Interviewer: A tryptophan sits on the opening strand of our target, an ATP-binding protein from Thermomonosporaceae, with several side chains of an 81-residue minibinder gathered around it.

The target sequence is: MEWTLTYPGLPAMVPAARAFVRAMLEETPRAEDVELVTSELVANSLRHTPAGLSGGTFTVAVTVRHGWARVAVTDSGSGDWRHAASRPGDDEEYGRGLLIVEVCADKAGHDVAEDGQTMWAEFTWRIR

The starting binder is: PVKRQKFDFGNEPQVEKMMARYNALMKRKGDPEARRQIDELIAEMVAKPDEQARKALALKRKVRRKKRAAGLDPDSDVELN

Computed backbone of the complex, before any changes:
């Protein structure tokens, strides 16, 4: 089953997004890992969706199946997230976000579409 | 194609309206009244998703109970009547 919720594209929404994913995964052993990874995915989304007249939102999707879950953060914005000229000059901040995802998630990825991007992570656990 | 059971709360239009108001106020952030309205709007923006998350959790718990009672995996994509 999949659960989605849309948020204002503001850093003040990070605690709410964390609470949502923790609640949707409360019966799993992975809720804390998903919560931390969600924080990093949202922070990355906010970094690539500049504030402006077009506004910005992000949508969090949580999918839960037997022994498996996925969290996805999608930019819904008309913000300029094109990869033109954007230099990763500050690898330190990027490296910290990747480390949290690498430690806490089993798989992660990035899907680019015409009108936005989705960053996602997957989590598995044993059912016994 | 595999059908997934999805739950979308349809809140995007409300969120877009709040963001448009926020962006308009931020253009006037030097004005004390605009700053007060920004603080009030942020509080509203935080409170609304928390309410929706509680409703989502209640619905999730209900759906899972019904699927267990029907002998299904509680997280399956099988829809119930």
């Amino acid at each position: 089953m999949e659960w989605t919720l849309t948020y204002p594209g503001l850093p003040a929404m990070v605690p709410a997004a964390r609470a949502f994913v923790r609640a949707m995964l409360e019966e799993t052993p992975r809720a804390e890992d998903v919560e931390l990874v969600t924080s990093e995915l949202v922070a990355n989304s906010l970094r690539h969706t500049p504030a402006g007249l077009s506004g910005g939102t992000f949508t969090v999707a949580v999918t839960v199946r037997h022994g498996w879950a996925r969290v996805a953060v999608t930019d819904s914005g008309s913000g300029d997230w094109r990869h033109a000229a954007s230099r990763p000059g500050d690898d330190e901040e990027y490296g910290r976000g990747l480390l949290i995802v690498e430690v806490c998630a089993d798989k992660a990825g990035h899907d680019v579409a015409e009108d936005g991007q989705t960053m996602w992570a997957e989590f598995t656990w044993r059912i016994r | 194609p595999v059908k997934r059971q999805k739950f979308d709360f349809g809140n995007e239009p409300q969120v877009e309206k709040m963001m448009a108001r926020y962006n308009a106020l931020m253009k006037r952030k030097g004005d004390p009244e605009a700053r007060r309205q920004i603080d009030e709007l942020i509080a509203e923006m935080v409170a609304k998703p928390d309410e929706q998350a509680r409703k989502a959790l209640a619905l999730k718990r209900k759906v899972r109970r019904k699927k267990r009672a029907a002998g299904l995996d509680p997280d399956s994509d099988v829809e119930l009547n």

How do they meet?

Designer: Every structure and outcome here is computed from a model of the interface, and none is measured. That tryptophan is target Trp3. A binder strand pairs with its strand, while the binder's second helix covers target Phe20 and Met24 and reaches the acidic Glu26 and Glu27.

Interviewer: The first replacement in the binder is p.Ala53Asp. What happens?

Designer: Binder Ala53, in the second helix, rests against target Phe20. The variant comes out far behind the start in the prediction. It has no reliable modelled placement, so its contacts are unknown, but burying a charge against an aromatic ring is probably costly.

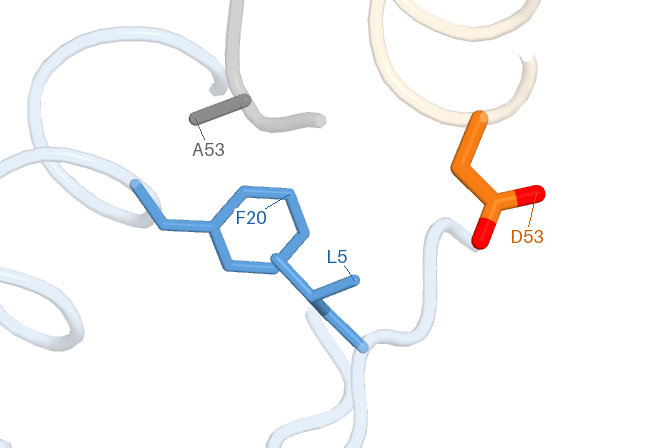
The p.Ala53Asp variant is laid onto the earlier pose near target Leu5 and Phe20, with the old side chain gray, the new one orange and target residues blue. Only one of the repeated predictions is pictured each time, with dashes for its possible hydrogen bonds; a bond that most other predictions lack is treated as absent in the text.

Interviewer: What about p.Ala53Phe, at the same spot against target Phe20?

Designer: The calculation disfavors it, so the start remains the running best. The ring reaches target Ala19, Phe20, Ala23 and Met24, but binder Ala56 loses target Met24. The extra bulk may prop the helices apart.

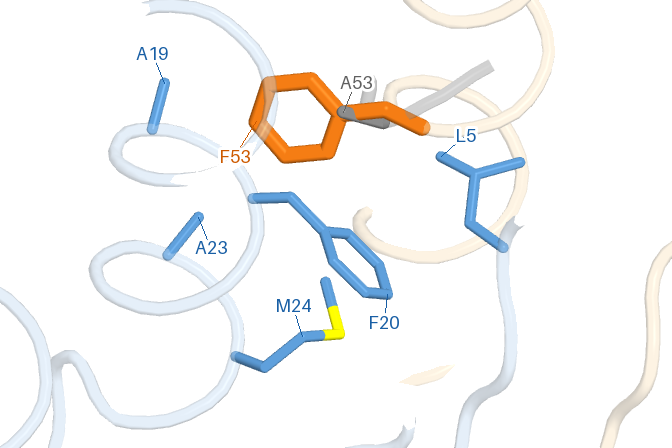
Here p.Ala53Phe appears with target Leu5, Ala19, Phe20, Ala23 and Met24.

Interviewer: How does p.Asp8Gln fare?

Designer: Asp8, on the binder's strand, only grazes target Thr4. This replacement comes out ahead in the prediction and is carried forward. Glutamine makes equally little contact, but binder Phe9 gains backbone hydrogen bonding with target Thr6, and binder Arg4 meets target Glu2. Glutamine generally suits strands better than aspartate, so it may steady the pairing.

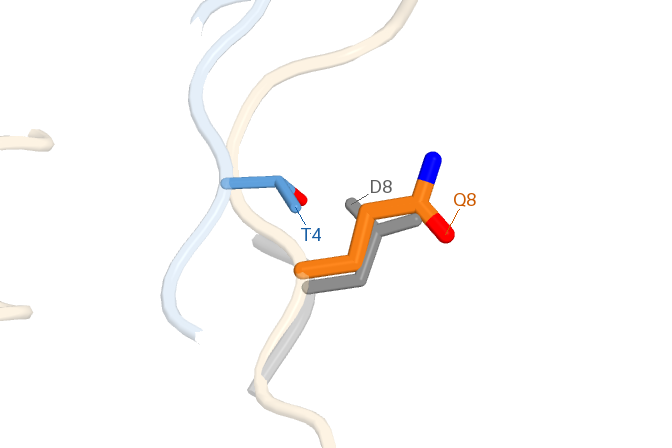
The replacement p.Asp8Gln is shown beside target Thr4.

Interviewer: And p.Lys60Leu together with p.Asp75Tyr?

Designer: Lys60, in the binder's second helix, lies against target Trp3 and Met24, hydrogen bonds to the backbone of Ala23 and Met24, and forms a salt bridge with Glu26. Binder loop residue Asp75 touches target Val64 and Arg65 and pairs backbones with Met1. The combination is strongly disfavored by the calculation. Leucine keeps only the nonpolar contacts, while tyrosine lies against target Thr28 and Val64 and bonds to the His66 backbone. Losing lysine's polar contacts could matter, but neither replacement is isolated.

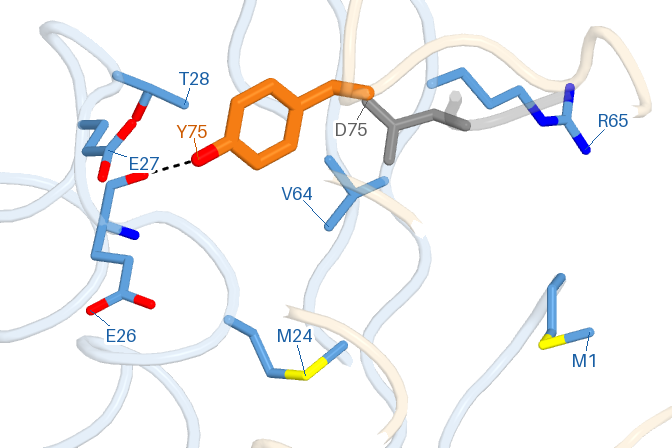
This view shows p.Asp75Tyr among target Met1, Glu27, Thr28, Val64 and Arg65.

Interviewer: What comes of p.Phe7Met with p.Gln52Met?

Designer: Binder Phe7 covers target Met1 and Trp3, and its strand backbone bonds to Glu2 and Thr4. Binder Gln52, in the second helix, touches target Leu5. The prediction puts the pair far behind the running best. Binder Met52 keeps its contact, and Met7 keeps the pairing and target Trp3 but loses Met1. Binder Lys60 also loses its salt bridge to target Glu26. The missing ring is a plausible cause, though either replacement could contribute.

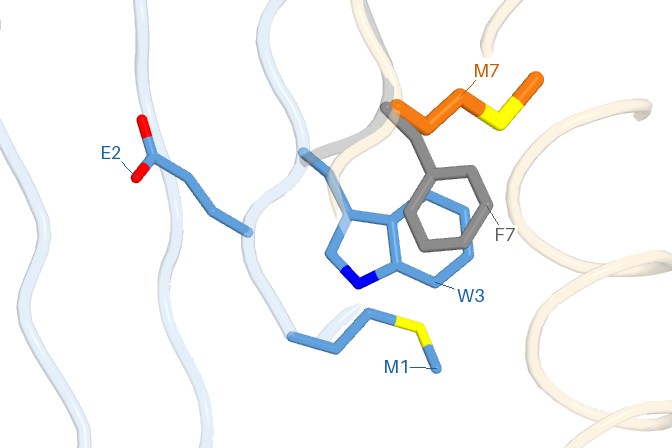
Target Met1, Glu2 and Trp3 are drawn around p.Phe7Met.

Interviewer: And p.Phe7Leu alone, replacing that same ring over target Met1 and Trp3?

Designer: It is heavily disfavored by the calculation. Leucine moves to target Leu5, its backbone now pairing with Thr4 and Leu5, and binder Phe9 loses target Trp3. The strand appears to slip along its partner, which suggests that the aromatic ring helps hold it in register.

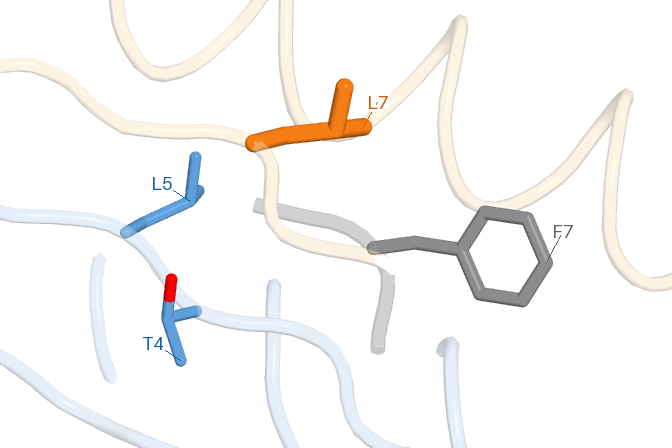
The old binder is laid onto the new pose for p.Phe7Leu, beside target Thr4 and Leu5.

Interviewer: What does p.Glu16Asp with p.Asp75Glu do?

Designer: Glu16, in the binder's first helix, brushes target Thr57, and binder Asp75 sits against target Met1, Val64 and Arg65. This variant comes out well behind in the prediction. Asp16 still brushes the threonine, but Glu75 loses the loop's contacts and sits near the negative charge of target Glu27. Lost anchoring and repulsion may be responsible, although the two replacements cannot be separated.

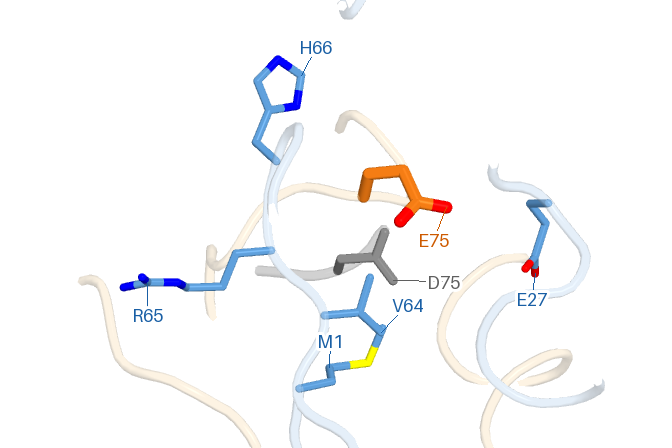
The replacement p.Asp75Glu appears with target Met1, Glu27, Val64, Arg65 and His66.

Interviewer: How about p.Gly10Ala?

Designer: Gly10, in the loop after the binder's strand, has only marginal contact with target Leu5. Alanine is disfavored by the calculation. It finds no lasting partner, and binder Phe9 loses target Trp3 and its backbone bond to Thr4, despite some gains elsewhere. Glycine may permit a turn that keeps the strand seated.

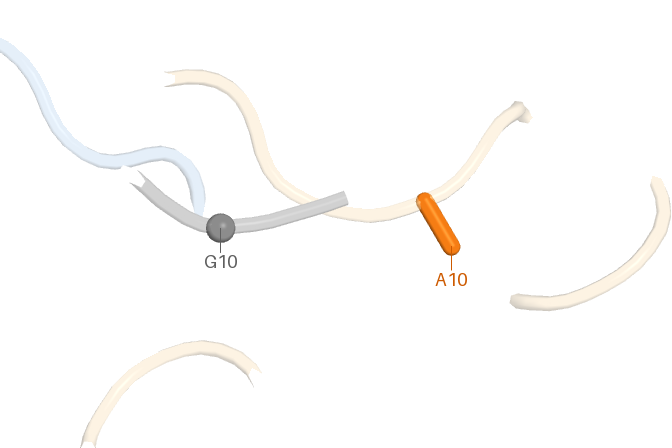
For p.Gly10Ala, the old binder is laid onto the new pose, with no target residue near enough to draw.

Interviewer: What happens with p.Glu12Arg?

Designer: Glu12, in the binder's first helix, leans on target Thr6. Arginine is favored by the calculation and joins Gln8 in the running best. It only skims target Thr6, Thr57 and Thr59. A long hydrogen bond donor could suit those hydroxyls, but such light contacts do not establish the reason.

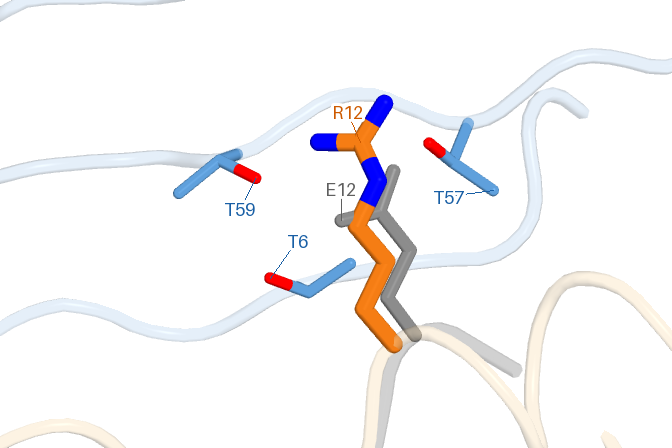
Target Thr6, Thr57 and Thr59 are shown with p.Glu12Arg.

Interviewer: And the trial combining p.Arg4Asn and p.Met45Lys?

Designer: Binder loop residue Arg4 forms a salt bridge with target Glu2, though it lies near the positive Arg65. Met45, in the binder's second helix, nestles against target Pro8 and Leu10. Together the replacements land far behind in the prediction. Asn4 hydrogen bonds to target Arg65, while Lys45 has no stable contact. A salt bridge and a hydrophobic patch are given up at once, and either loss could matter.

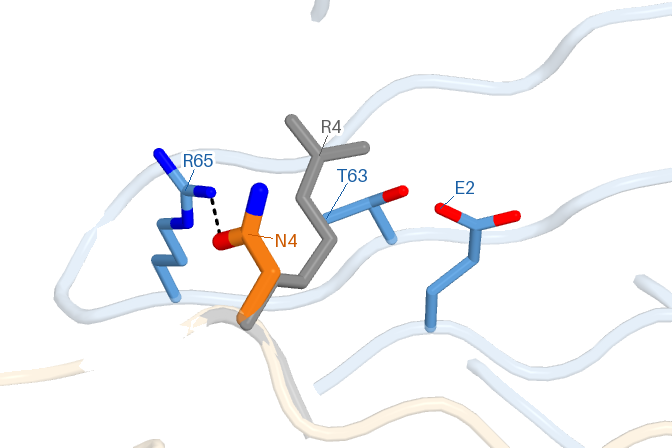
Here p.Arg4Asn is drawn with target Glu2, Thr63 and Arg65.

Interviewer: Where does p.Gln5Glu land?

Designer: Binder Gln5, just before the strand, touches target Met1 and pairs backbones with Glu2. Glutamate comes out behind in the prediction. It keeps those contacts, but binder Arg4 loses its salt bridge to target Glu2. The added negative charge may disturb that neighboring pair.

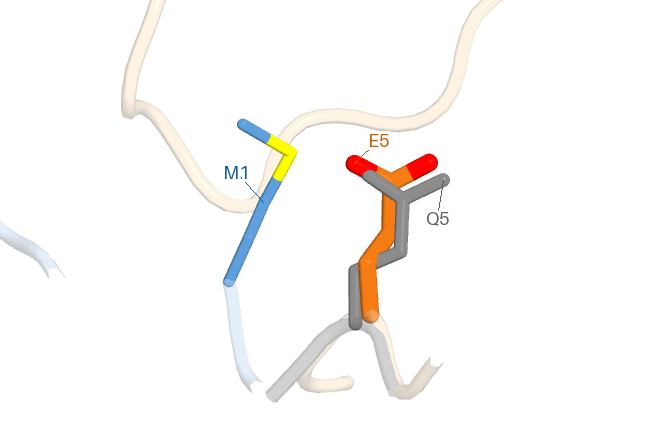
The replacement p.Gln5Glu is seen beside target Met1.

Interviewer: What about p.Lys67Arg?

Designer: Lys67, in the binder's second helix, scarcely reaches target Met1. The calculation strongly disfavors the replacement. Arginine settles against that methionine, but binder Gln5 loses it, and binder Arg4 parts from target Glu2. The larger group may gain its contact by displacing the binder's opening segment.

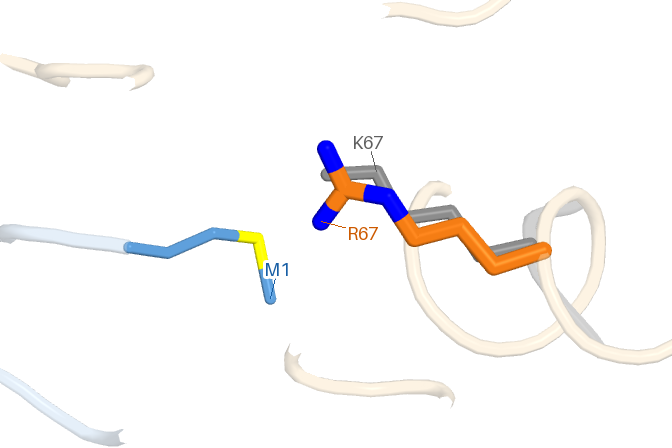
Target Met1 is drawn next to p.Lys67Arg.

Interviewer: How do p.Arg36Lys and p.Pro49Met do together?

Designer: Both are in the binder's second helix, where Arg36 has no persistent target contact and Pro49 touches target Tyr7. The pair comes out ahead in the prediction, and both enter the running best. Lys36 stays unengaged, while Met49 spans target Tyr7 and Pro8. Binder Met45 also gains target Met13, and binder Arg4 gains target Thr63. Fuller hydrophobic packing is a reasonable inference, but the credit belongs to the pair.

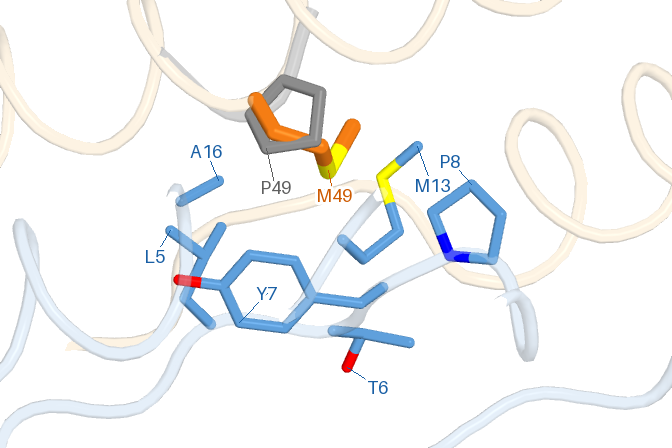
This view shows p.Pro49Met with target Leu5, Thr6, Tyr7, Pro8, Met13 and Ala16.

Interviewer: What does p.Val15Leu do?

Designer: Val15, in the binder's first helix, contacts target Tyr7, Pro8 and Thr57. Leucine comes out about level in the prediction, so valine stays. The new side chain trades target Thr57 for Thr6, and gains and losses elsewhere may cancel.

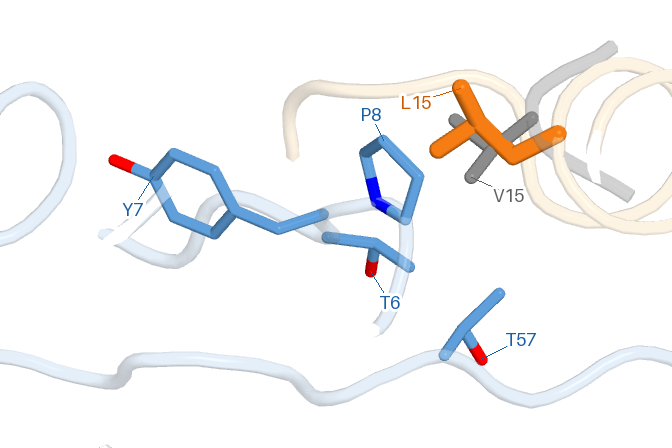
Target Thr6, Tyr7, Pro8 and Thr57 surround p.Val15Leu.

Interviewer: And p.Ala53Ser, at the alanine facing target Phe20?

Designer: The calculation has no clear preference, and alanine is retained. Serine lightly brushes target Leu5, Tyr7, Ala16 and Phe20. Taken with aspartate and phenylalanine, this suggests that the position accepts a small, uncharged side chain, even a polar one.

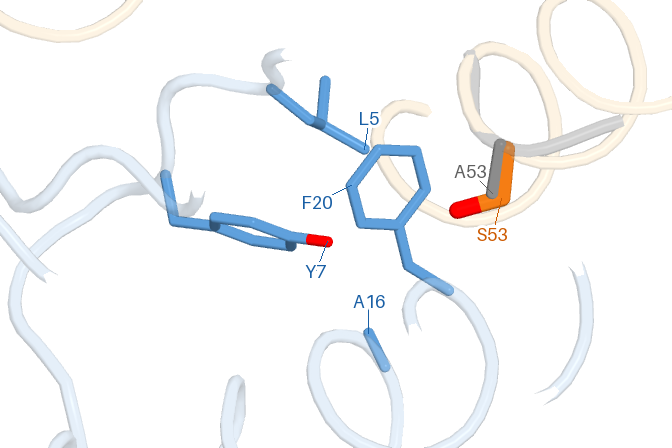
Here p.Ala53Ser appears among target Leu5, Tyr7, Ala16 and Phe20.

Interviewer: How does p.Met49Ser fare?

Designer: Binder Met49 lies across target Tyr7 and Pro8. Serine falls far behind the running best in the prediction. It keeps only Tyr7, the strand pairing shifts, and binder Phe7 loses target Met1. Nonpolar bulk here probably helps seat the wider interface, though this trial does not compare methionine with the original proline.

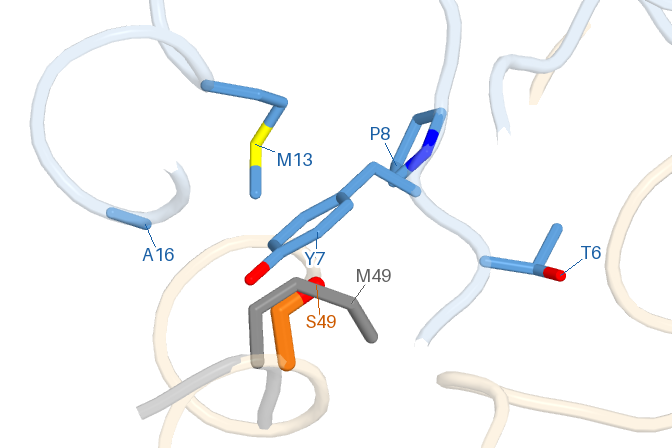
The replacement p.Met49Ser is shown with target Thr6, Tyr7, Pro8, Met13 and Ala16.

Interviewer: Which design is best overall?

Designer: The one carrying p.Asp8Gln, p.Glu12Arg, p.Arg36Lys and p.Pro49Met. It comes out far ahead of the start in the prediction, with a confidently modelled interface in which binder Arg12 hydrogen bonds to target Thr57 and Thr59.

Its sequence is: PVKRQKFQFGNRPQVEKMMARYNALMKRKGDPEARKQIDELIAEMVAKMDEQARKALALKRKVRRKKRAAGLDPDSDVELN

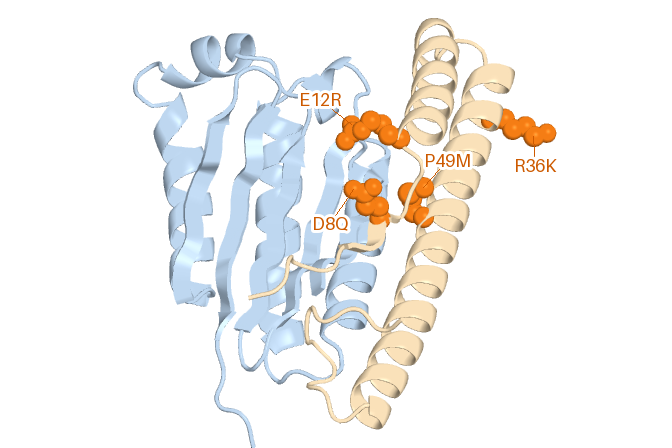
The whole final complex shows the target in pale blue and the binder in pale orange, with side chains that differ from the start as orange spheres.

Interviewer: So what does this target want from a binder?

Designer: The predictions favor a strand paired in register with target Glu2, Thr4 and Thr6, with the aromatic binder residues Phe7 and Phe9 covering target Trp3. Nearby on the binder, they prefer glutamine at 8, glycine at 10 and arginine at 12.

Along the second helix, the favored design puts hydrophobic Met45 and Met49 around target Pro8, and a small, uncharged residue at 53 against target Phe20. Binder Lys60, Arg61 and Arg64 meet the acidic target Glu26 and Glu27. At the edges, binder Arg4 pairs with target Glu2, and binder Asp75 holds a loop by target Met1. The evidence for binder positions 4, 45, 60 and 75 comes from combined replacements, so it is less certain.

The predictions argue against a negative charge or a large ring at binder position 53, serine at 49, an acid at 5, arginine at 67 and removing the ring at 7. They also suggest judging each new contact by what it displaces, especially along the paired strands.